Client: My target is the PRC barrel domain of ribosome maturation factor RimM from Pelobacter propionicus: EDEYYWCDLIGLEVATVEGMALGVLEEIFKAGSSDIYVVRGAGREYLIPAIADVIHSVDLEMGRMLITPLEGL

My starting binder is this nanobody: QVQLVESGGGLVQAGGSLRLSCAASGRTFSLALMGWFRRAPGKEREFVATIDLSDGSTFYTDSVKGRFTISRDHAKNTVSLQMNSLRPEDTAVYYCAAAVRLGSSPYVYEIRYWGQGTRVTVSA

Backbone model:
């Protein structure tokens, strides 16, 4: 069970495992059973559910979050 | 390609109610979520509520749970936010937003369309 304080996640650089940069995690809100990460970068804004099928890894020392690839981009 | 037009903002006393509406026009078949964000004076834009356009499931930020209700009407091109028990801290410009799905499953969403905003002022 992965538990992180929200203050530790705000500011992480978010990318897909393939290396596609999405931006910076700027806001978190709770939606039903899961948290939603708001990631902003390059004029885009993504809503990323914090579930195991989407979140590949979180590296607080390097300040990075990797997520599953985004099809359709 | 999609245009979002908000309405229903205004001035109301604390404890009162307002109903915001957002009409989507254009190529709306690609939309997966619609929702509301707000920006209070001197603050960053924050999430308020969303509704999934396929199954109707709703999500709310904690500070509005139990007071605000997001819904869609029969046309599915209009989304409303019923705001009850309003407080002065709800004062903000409210923006309608619409997002598309990215990926096949599970879904990540990209917000692609924003309205111009409707002002809500809640006086003490």
């Amino acid at each position: 069970e992965d538990e992180y304080y929200w203050c530790d996640l705000i500011g992480l650089e978010v990318a897909t495992v393939e290396g596609m940069a999405l931006g910076v995690l700027e806001e978190i809100f709770k939606a039903g059973s899961s948290d939603i990460y708001v990631v902003r970068g390059a004029g885009r804004e993504y809503l990323i559910p914090a579930i195991a099928d989407v979140i590949h890894s979180v590296d607080l020392e390097m300040g990075r979050m990797l997520i599953t690839p985004l099809e359709g981009l | 390609q999609v245009q979002l037009v908000e309405s229903g903002g205004g001035l109301v006393q604390a404890g009162g109610s307002l109903r915001l509406s957002c009409a989507a026009s254009g190529r709306t078949f690609s939309l997966a979520l619609m929702g509301w964000f707000r920006r209070a004076p001197g603050k960053e834009r924050e999430f308020v509520a969303t509704i999934d356009l396929s199954d109707g499931s709703t999500f709310y930020t904690d500070s509005v749970k139990g007071r605000f209700t997001i819904s869609r009407d029969h046309a599915k091109n209009t989304v409303s936010l019923q705001m009850n028990s309003l407080r002065p801290e709800d004062t903000a410009v409210y923006y309608c937003a619409a997002a598309v799905r990215l990926g096949s499953s599970p879904y990540v969403y990209e917000i692609r369309y924003w309205g111009q905003g409707t002002r809500v002022t809640v006086s003490a």

What does the site look like?

Consultant: It spans several strands and loops, mixing hydrophobic and charged side chains. With each chain numbered sequentially, not by an antibody scheme, the binder's CDR3 residues Y109 and I111 pair backbone to backbone with target L47 and E45. Binder E110 forms a salt bridge with target R44, while binder L102 and V108 rest against target L70. The framework and CDR2 add contacts, mainly around target E27 to G32. All structures and binding outcomes here are predictions from modeled complexes, not measurements.

Client: Is a design with G103K, P106I and Y109I predicted to improve on the start?

Consultant: No, it is a predicted step backward. Of these CDR3 residues, G103 grazes target E71, P106 has no stable partner, and Y109 lies against target L47. The new design has no reliable modeled placement, so contacts cannot show which replacement is responsible. The start remains the parent sequence, on which the next design is built.

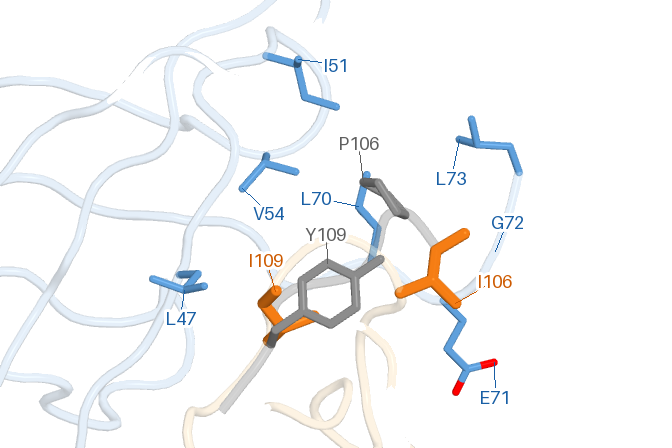
Y109I and P106I near target L47, I51, V54 and L70, with old side chains gray, new ones orange and target residues blue. In every panel, a dashed line is a polar contact in that particular model; the text follows the consensus of the predictions, so the two can differ.

Client: Does Y107M make a better or a worse binder?

Consultant: Neither; predicted binding stays comparable. In CDR3, tyrosine only brushes target P49, whereas methionine settles against it. Binder S105 gains hydrogen bonds to target T68 and P69, but binder V108 leaves target L70, so gains and losses may cancel. The replacement is not kept.

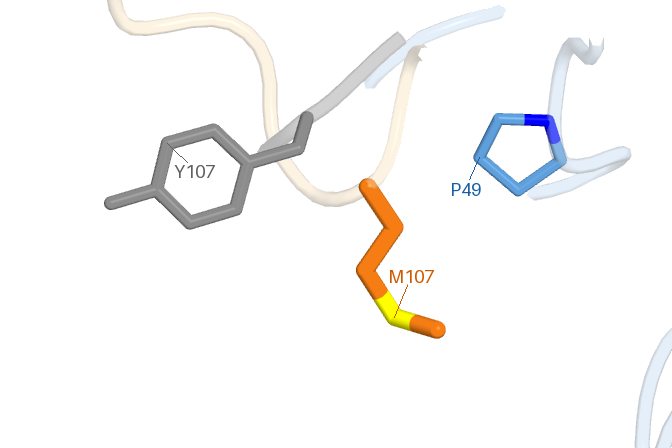
Y107M beside target P49.

Client: Are P106Q, Y109R and I111K together neutral for binding?

Consultant: No, they are predicted to be highly detrimental, with no dependable docking arrangement. Binder Y109 and I111 normally cover target L47 while pairing with its strand. Two positive charges plausibly suit that hydrophobic spot poorly, although no single replacement is isolated.

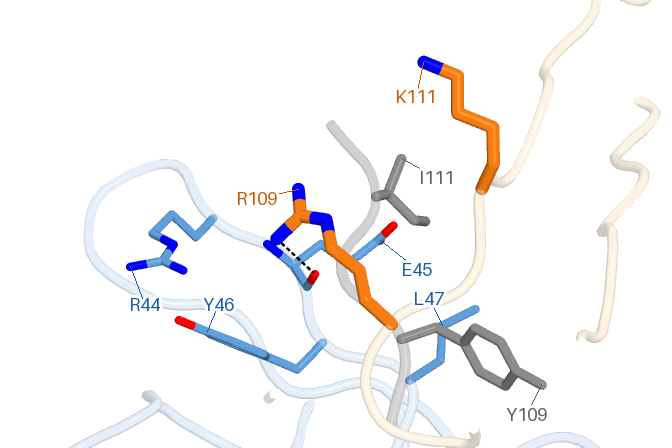
Y109R and I111K along target R44, E45, Y46 and L47.

Client: Which direction does binding move with P106D?

Consultant: Nowhere; the prediction stays about flat. Neither proline nor aspartate holds a lasting target contact from this CDR3 position, which may be why the charge is tolerated. The parent sequence stays.

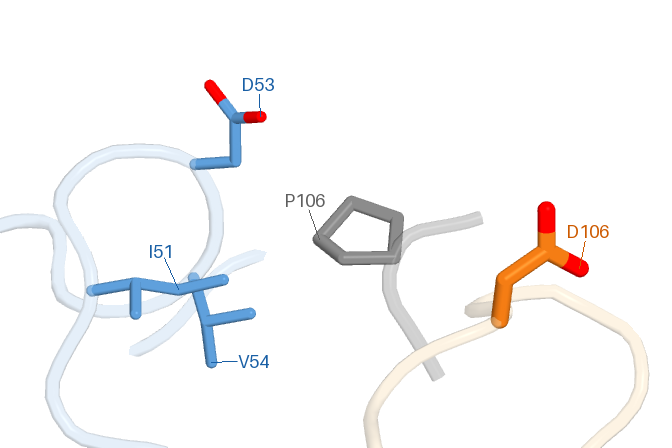
P106D with target I51, D53 and V54.

Client: Is Y109L expected to improve on the parent sequence?

Consultant: Yes, it is a predicted improvement. Leucine keeps the backbone hydrogen bond to target L47 but gives up tyrosine's packing there. Meanwhile, binder S104 gains a backbone bond with target E71, and binder Y107 a hydrogen bond to target D53. The smaller side chain may let the rest of CDR3 settle better. This design becomes the parent sequence.

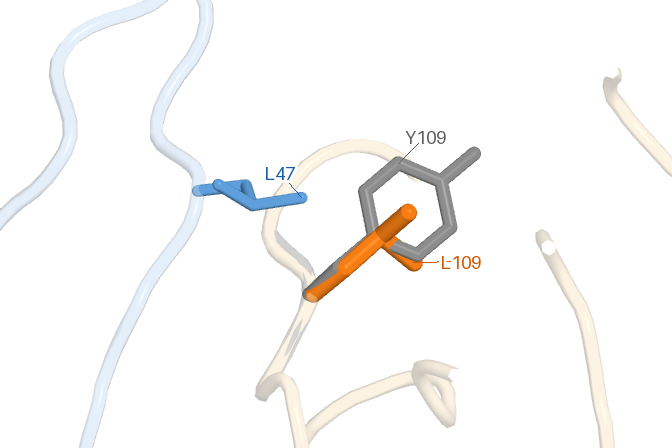
Y109L beside target L47.

Client: Do L102F, G103L and Y107F make it a better or a worse binder?

Consultant: A better binder, by prediction. Where binder L102 touches target Y46 and L70, phenylalanine reaches across target M20, L22, Y46 and P69, a hydrophobic patch suited to a broad ring. Position 103 stays marginal, now skimming target P69. Binder F107 loses the hydrogen bond to target D53 but still covers target P49, I51, D53 and V54. Wider nonpolar contact may explain the gain, though the credit belongs to the group. All three enter the parent sequence.

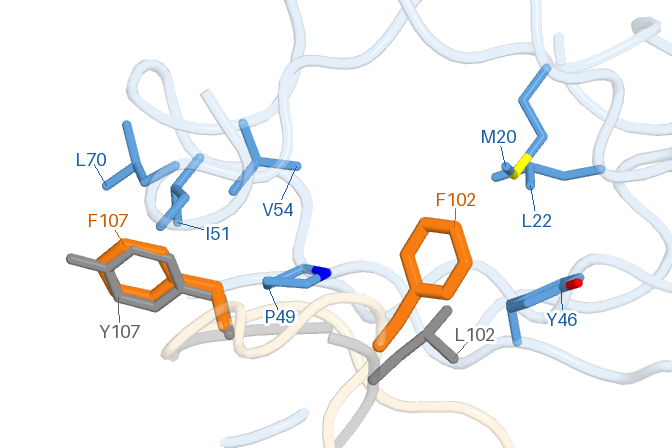
Y107F and L102F among target M20, L22, Y46, P49, I51 and V54.

Client: Is E110K a neutral change?

Consultant: No, predicted binding is far worse, and the binder has no trustworthy placement. In CDR3, E110 forms a salt bridge with target R44 and leans on target Y46. Lysine would face that arginine with a like charge, probably turning attraction into repulsion.

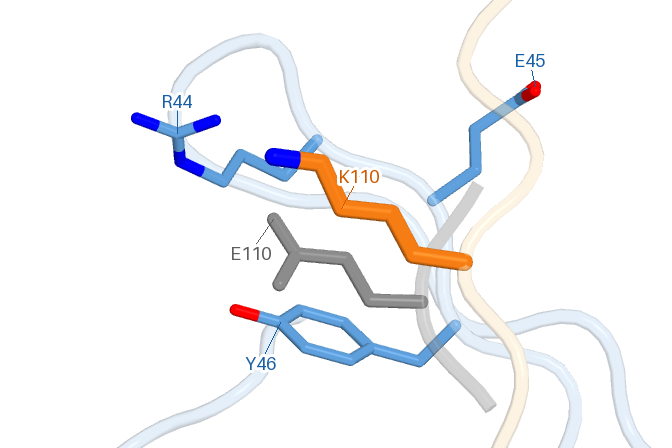
E110K near target R44, E45 and Y46.

Client: Which way does binding move with L103I?

Consultant: It stays essentially level in the prediction. Leucine hardly reaches target P69, while isoleucine sits against target P69 and L70. The extra contact brings no clear benefit, so the parent sequence keeps L103.

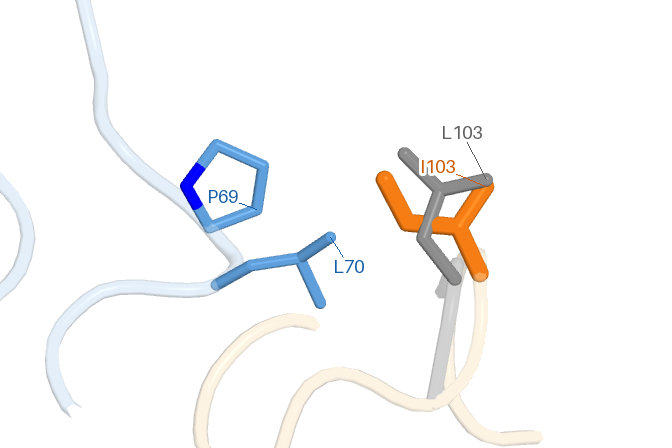
L103I beside target P69 and L70.

Client: Is F59S predicted to be an improvement?

Consultant: Yes, predicted binding improves. This CDR2 phenylalanine touches target A31 and G32, whereas serine touches only A31. The ring may fit awkwardly near target G32, but the contacts offer no firm explanation. S59 joins the parent sequence.

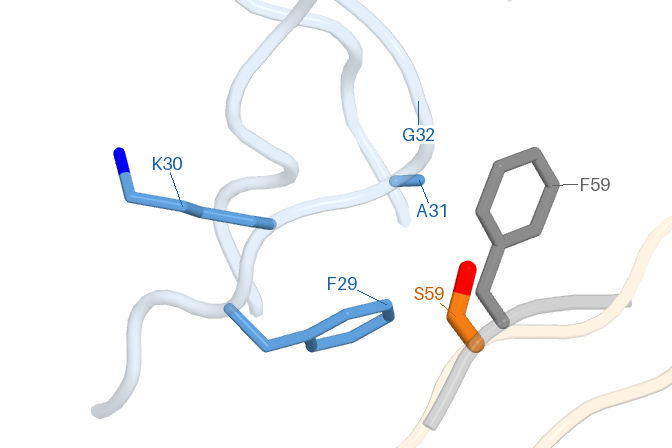
F59S near target F29, K30, A31 and G32.

Client: Is the binder better or worse with F102N, F107H and I111T?

Consultant: Far worse, as modeled. Binder N102 leaves the hydrophobic patch for target L70, binder H107 loses target P49 and D53, and binder T111 loses target L47 while adding a hydrogen bond to target E45. The salt bridge from framework R45 to target E45 also disappears. Several new hydrogen bonds apparently fail to make up for these combined losses.

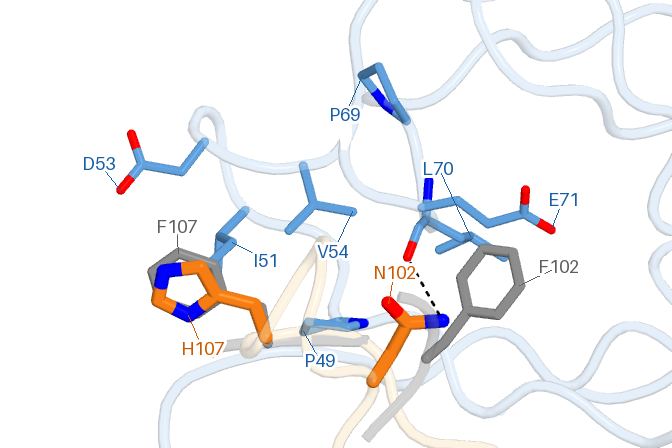
F107H and F102N with target P49, I51, V54, P69 and L70.

Client: Is it neutral to restore starting residues with L103G, F107Y and L109Y?

Consultant: No, it is predicted to be detrimental. Binder G103 has no consistent contact, Y107 regains its hydrogen bond to target D53, and binder Y109 again lies on target L47. However, binder V108 loses target V54 and framework W114 loses target E45. This agrees with the earlier preference for leucine at 109, without isolating it.

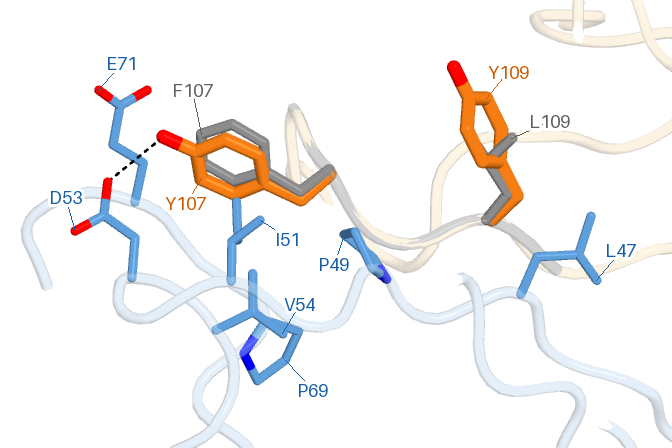
F107Y and L109Y with target L47, P49, I51, D53 and V54.

Client: Where does F107P take binding?

Consultant: Sharply downward in the prediction. Proline keeps target P49 and V54 but misses I51 and D53. Binder S105 also loses its hydrogen bond to target P69, and binder V108 comes away from target V54 and P69. Proline's short reach and constrained backbone probably disturb this whole stretch of CDR3.

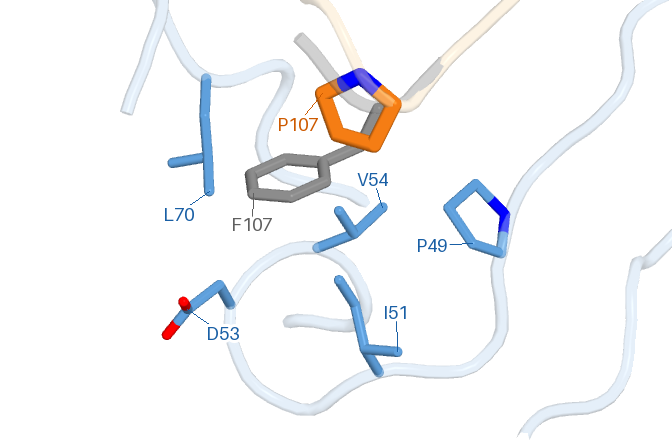
F107P among target P49, I51, D53, V54 and L70.

Client: Would S105W, F107V and I111Y improve on the parent sequence?

Consultant: No, they are a large predicted step backward, leaving no reliable bound arrangement. In the parent sequence, S105 bonds to the backbone of target P69, binder F107 covers the patch around target I51, and binder I111 fits against target E45 and L47. Enlarging two side chains and shrinking the other may spoil the fit, but their effects cannot be separated.

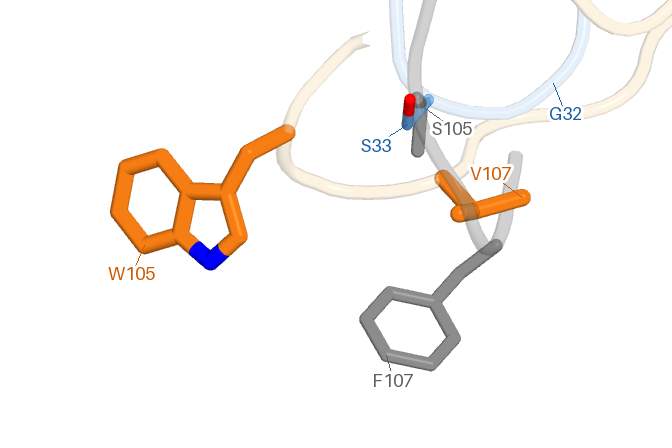
F107V and S105W near target G32 and S33, with the old binder laid onto the new pose.

Client: Does L103H give a better or a worse binder?

Consultant: A slightly worse one, by prediction. Histidine trades a faint touch on target P69 for contact with target M20. Binder F102 loses target L22 and binder V108 loses target V54, so the new contact may come at its neighbors' expense.

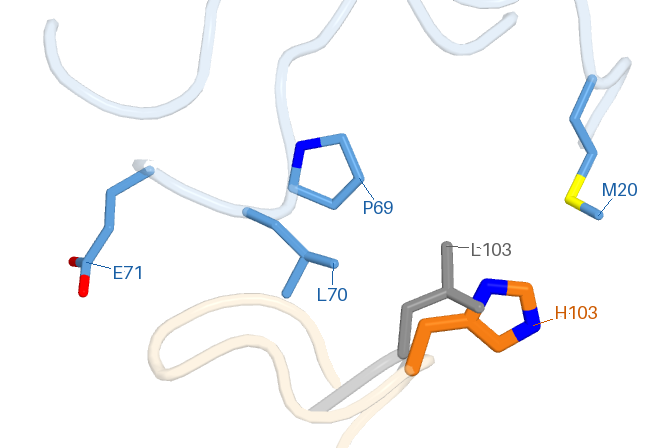
L103H near target M20, P69, L70 and E71.

Client: Is S105L neutral as far as binding goes?

Consultant: No, it carries a large predicted penalty. Leucine touches target T16 and P69 but lacks serine's hydroxyl, and the hydrogen bond to the P69 backbone is gone. Binder F102 also loses target L22 and P69, and binder F107 loses target I51. The small polar serine seems to help seat both rings.

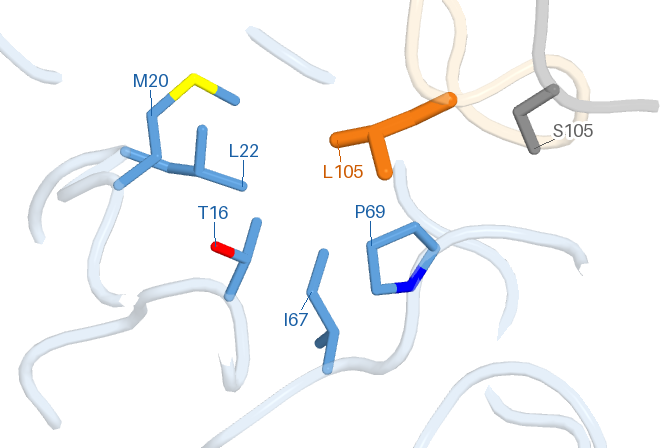
S105L among target T16, M20, L22, I67 and P69.

Client: Which direction does binding move with V108Y?

Consultant: Steeply downward, according to the prediction. This CDR3 valine nestles among target I48, V54 and P69. Tyrosine is probably too large for that hydrophobic space, although there is no dependable modeled complex to confirm a clash.

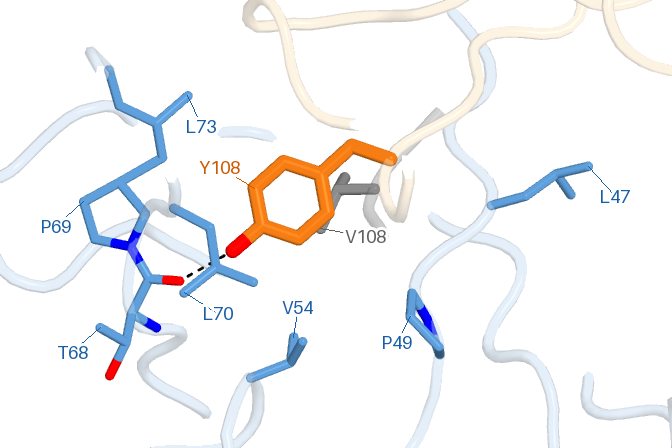
V108Y near target L47, P49, V54, P69 and L70.

Client: Is a design with S59F, F102Y and F107Y predicted to be an improvement?

Consultant: No, it is a slight predicted step backward. Binder F59 touches target G32 again, binder Y102 loses target M20, and binder Y107 adds a hydrogen bond to target D53. Binder V108 also loses target V54. Since serine already outperforms phenylalanine at 59, the two new hydroxyls are not necessarily to blame.

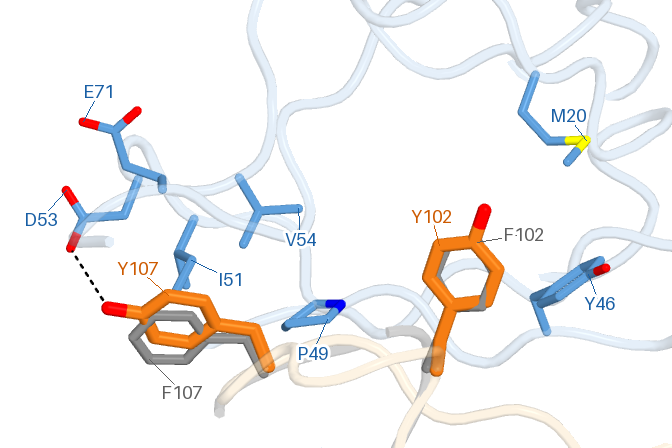
F107Y and F102Y with target M20, Y46, P49, I51 and D53.

Client: Does S59Y turn this into a better or a worse binder?

Consultant: Neither; modeled binding is comparable, even though binder E110 loses its salt bridge with target R44. Like serine, tyrosine touches target A31 but not G32, so small size alone cannot explain serine's advantage over phenylalanine. A hydroxyl, or staying clear of target G32, may matter more. The parent sequence keeps S59.

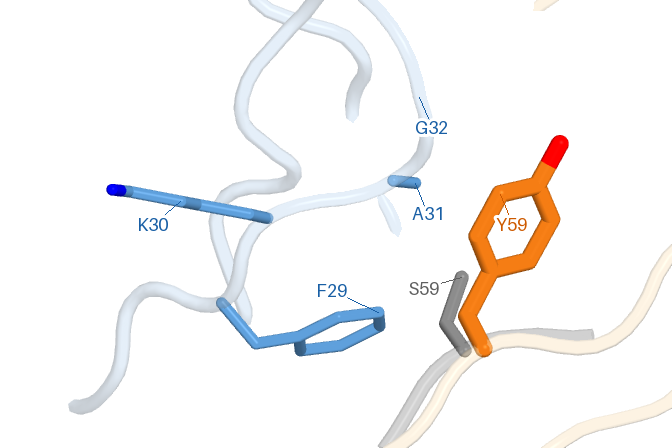
S59Y near target F29, K30, A31 and G32.

Client: Are F102M, S105W and F107W neutral in combination?

Consultant: No, they are predicted to be strongly detrimental. Binder M102 retains only target Y46, while binder W105 takes over target M20, L22 and P69 and reaches T16, without serine's hydrogen bond. Binder W107 exchanges target D53 for L70, and binder V108 loses target V54 and P69. The bulky rings may gain their contacts by displacing a better-fitting loop arrangement.

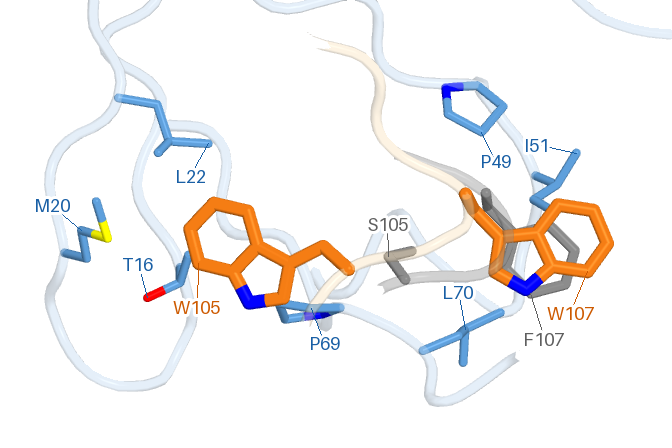
F107W and S105W among target T16, M20, L22, P49, I51 and P69.

Client: Which design comes out best overall?

Consultant: The one carrying F59S, L102F, G103L, Y107F and Y109L. It has a confidently modeled interface and is predicted to bind far better than the start.

Its sequence is: QVQLVESGGGLVQAGGSLRLSCAASGRTFSLALMGWFRRAPGKEREFVATIDLSDGSTSYTDSVKGRFTISRDHAKNTVSLQMNSLRPEDTAVYYCAAAVRFLSSPFVLEIRYWGQGTRVTVSA

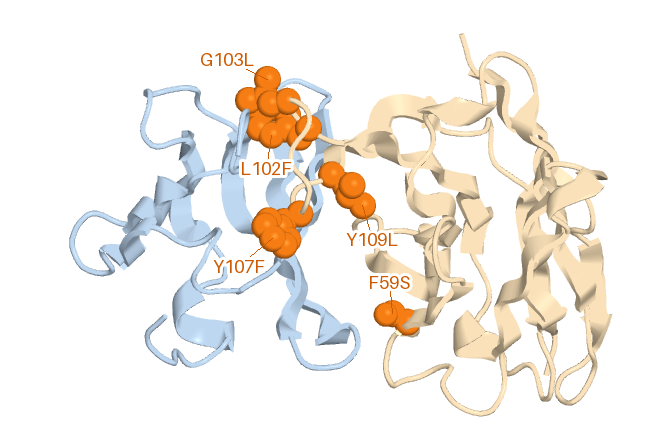
The whole final complex, with the target pale blue, the binder pale orange and side chains that differ from the start as orange spheres.

Client: What does this target want from a binder?

Consultant: The predictions favor a CDR3 that pairs with the target strand and covers the hydrophobic surfaces beside it. Binder L109 and I111 supply the backbone pairing, with leucine preferred to tyrosine at 109, and an acidic residue at 110 faces target R44. Phenylalanine at 102 covers target M20, L22, Y46 and P69, and another at 107 covers target P49, I51 and V54, although their benefit appears only as part of a group. Between them, a small hydrogen-bonding serine suits 105, while 108 favors a compact hydrophobic valine. Framework R45, F47 and W114 add supporting contacts.

Binder positions 103 and 106 look more tolerant, and 59 does well with serine or tyrosine. The predictions argue against bulk at 105 or 108, proline at 107, positive charges along 109 to 111, and trading broad hydrophobic contact for extra hydrogen bonds.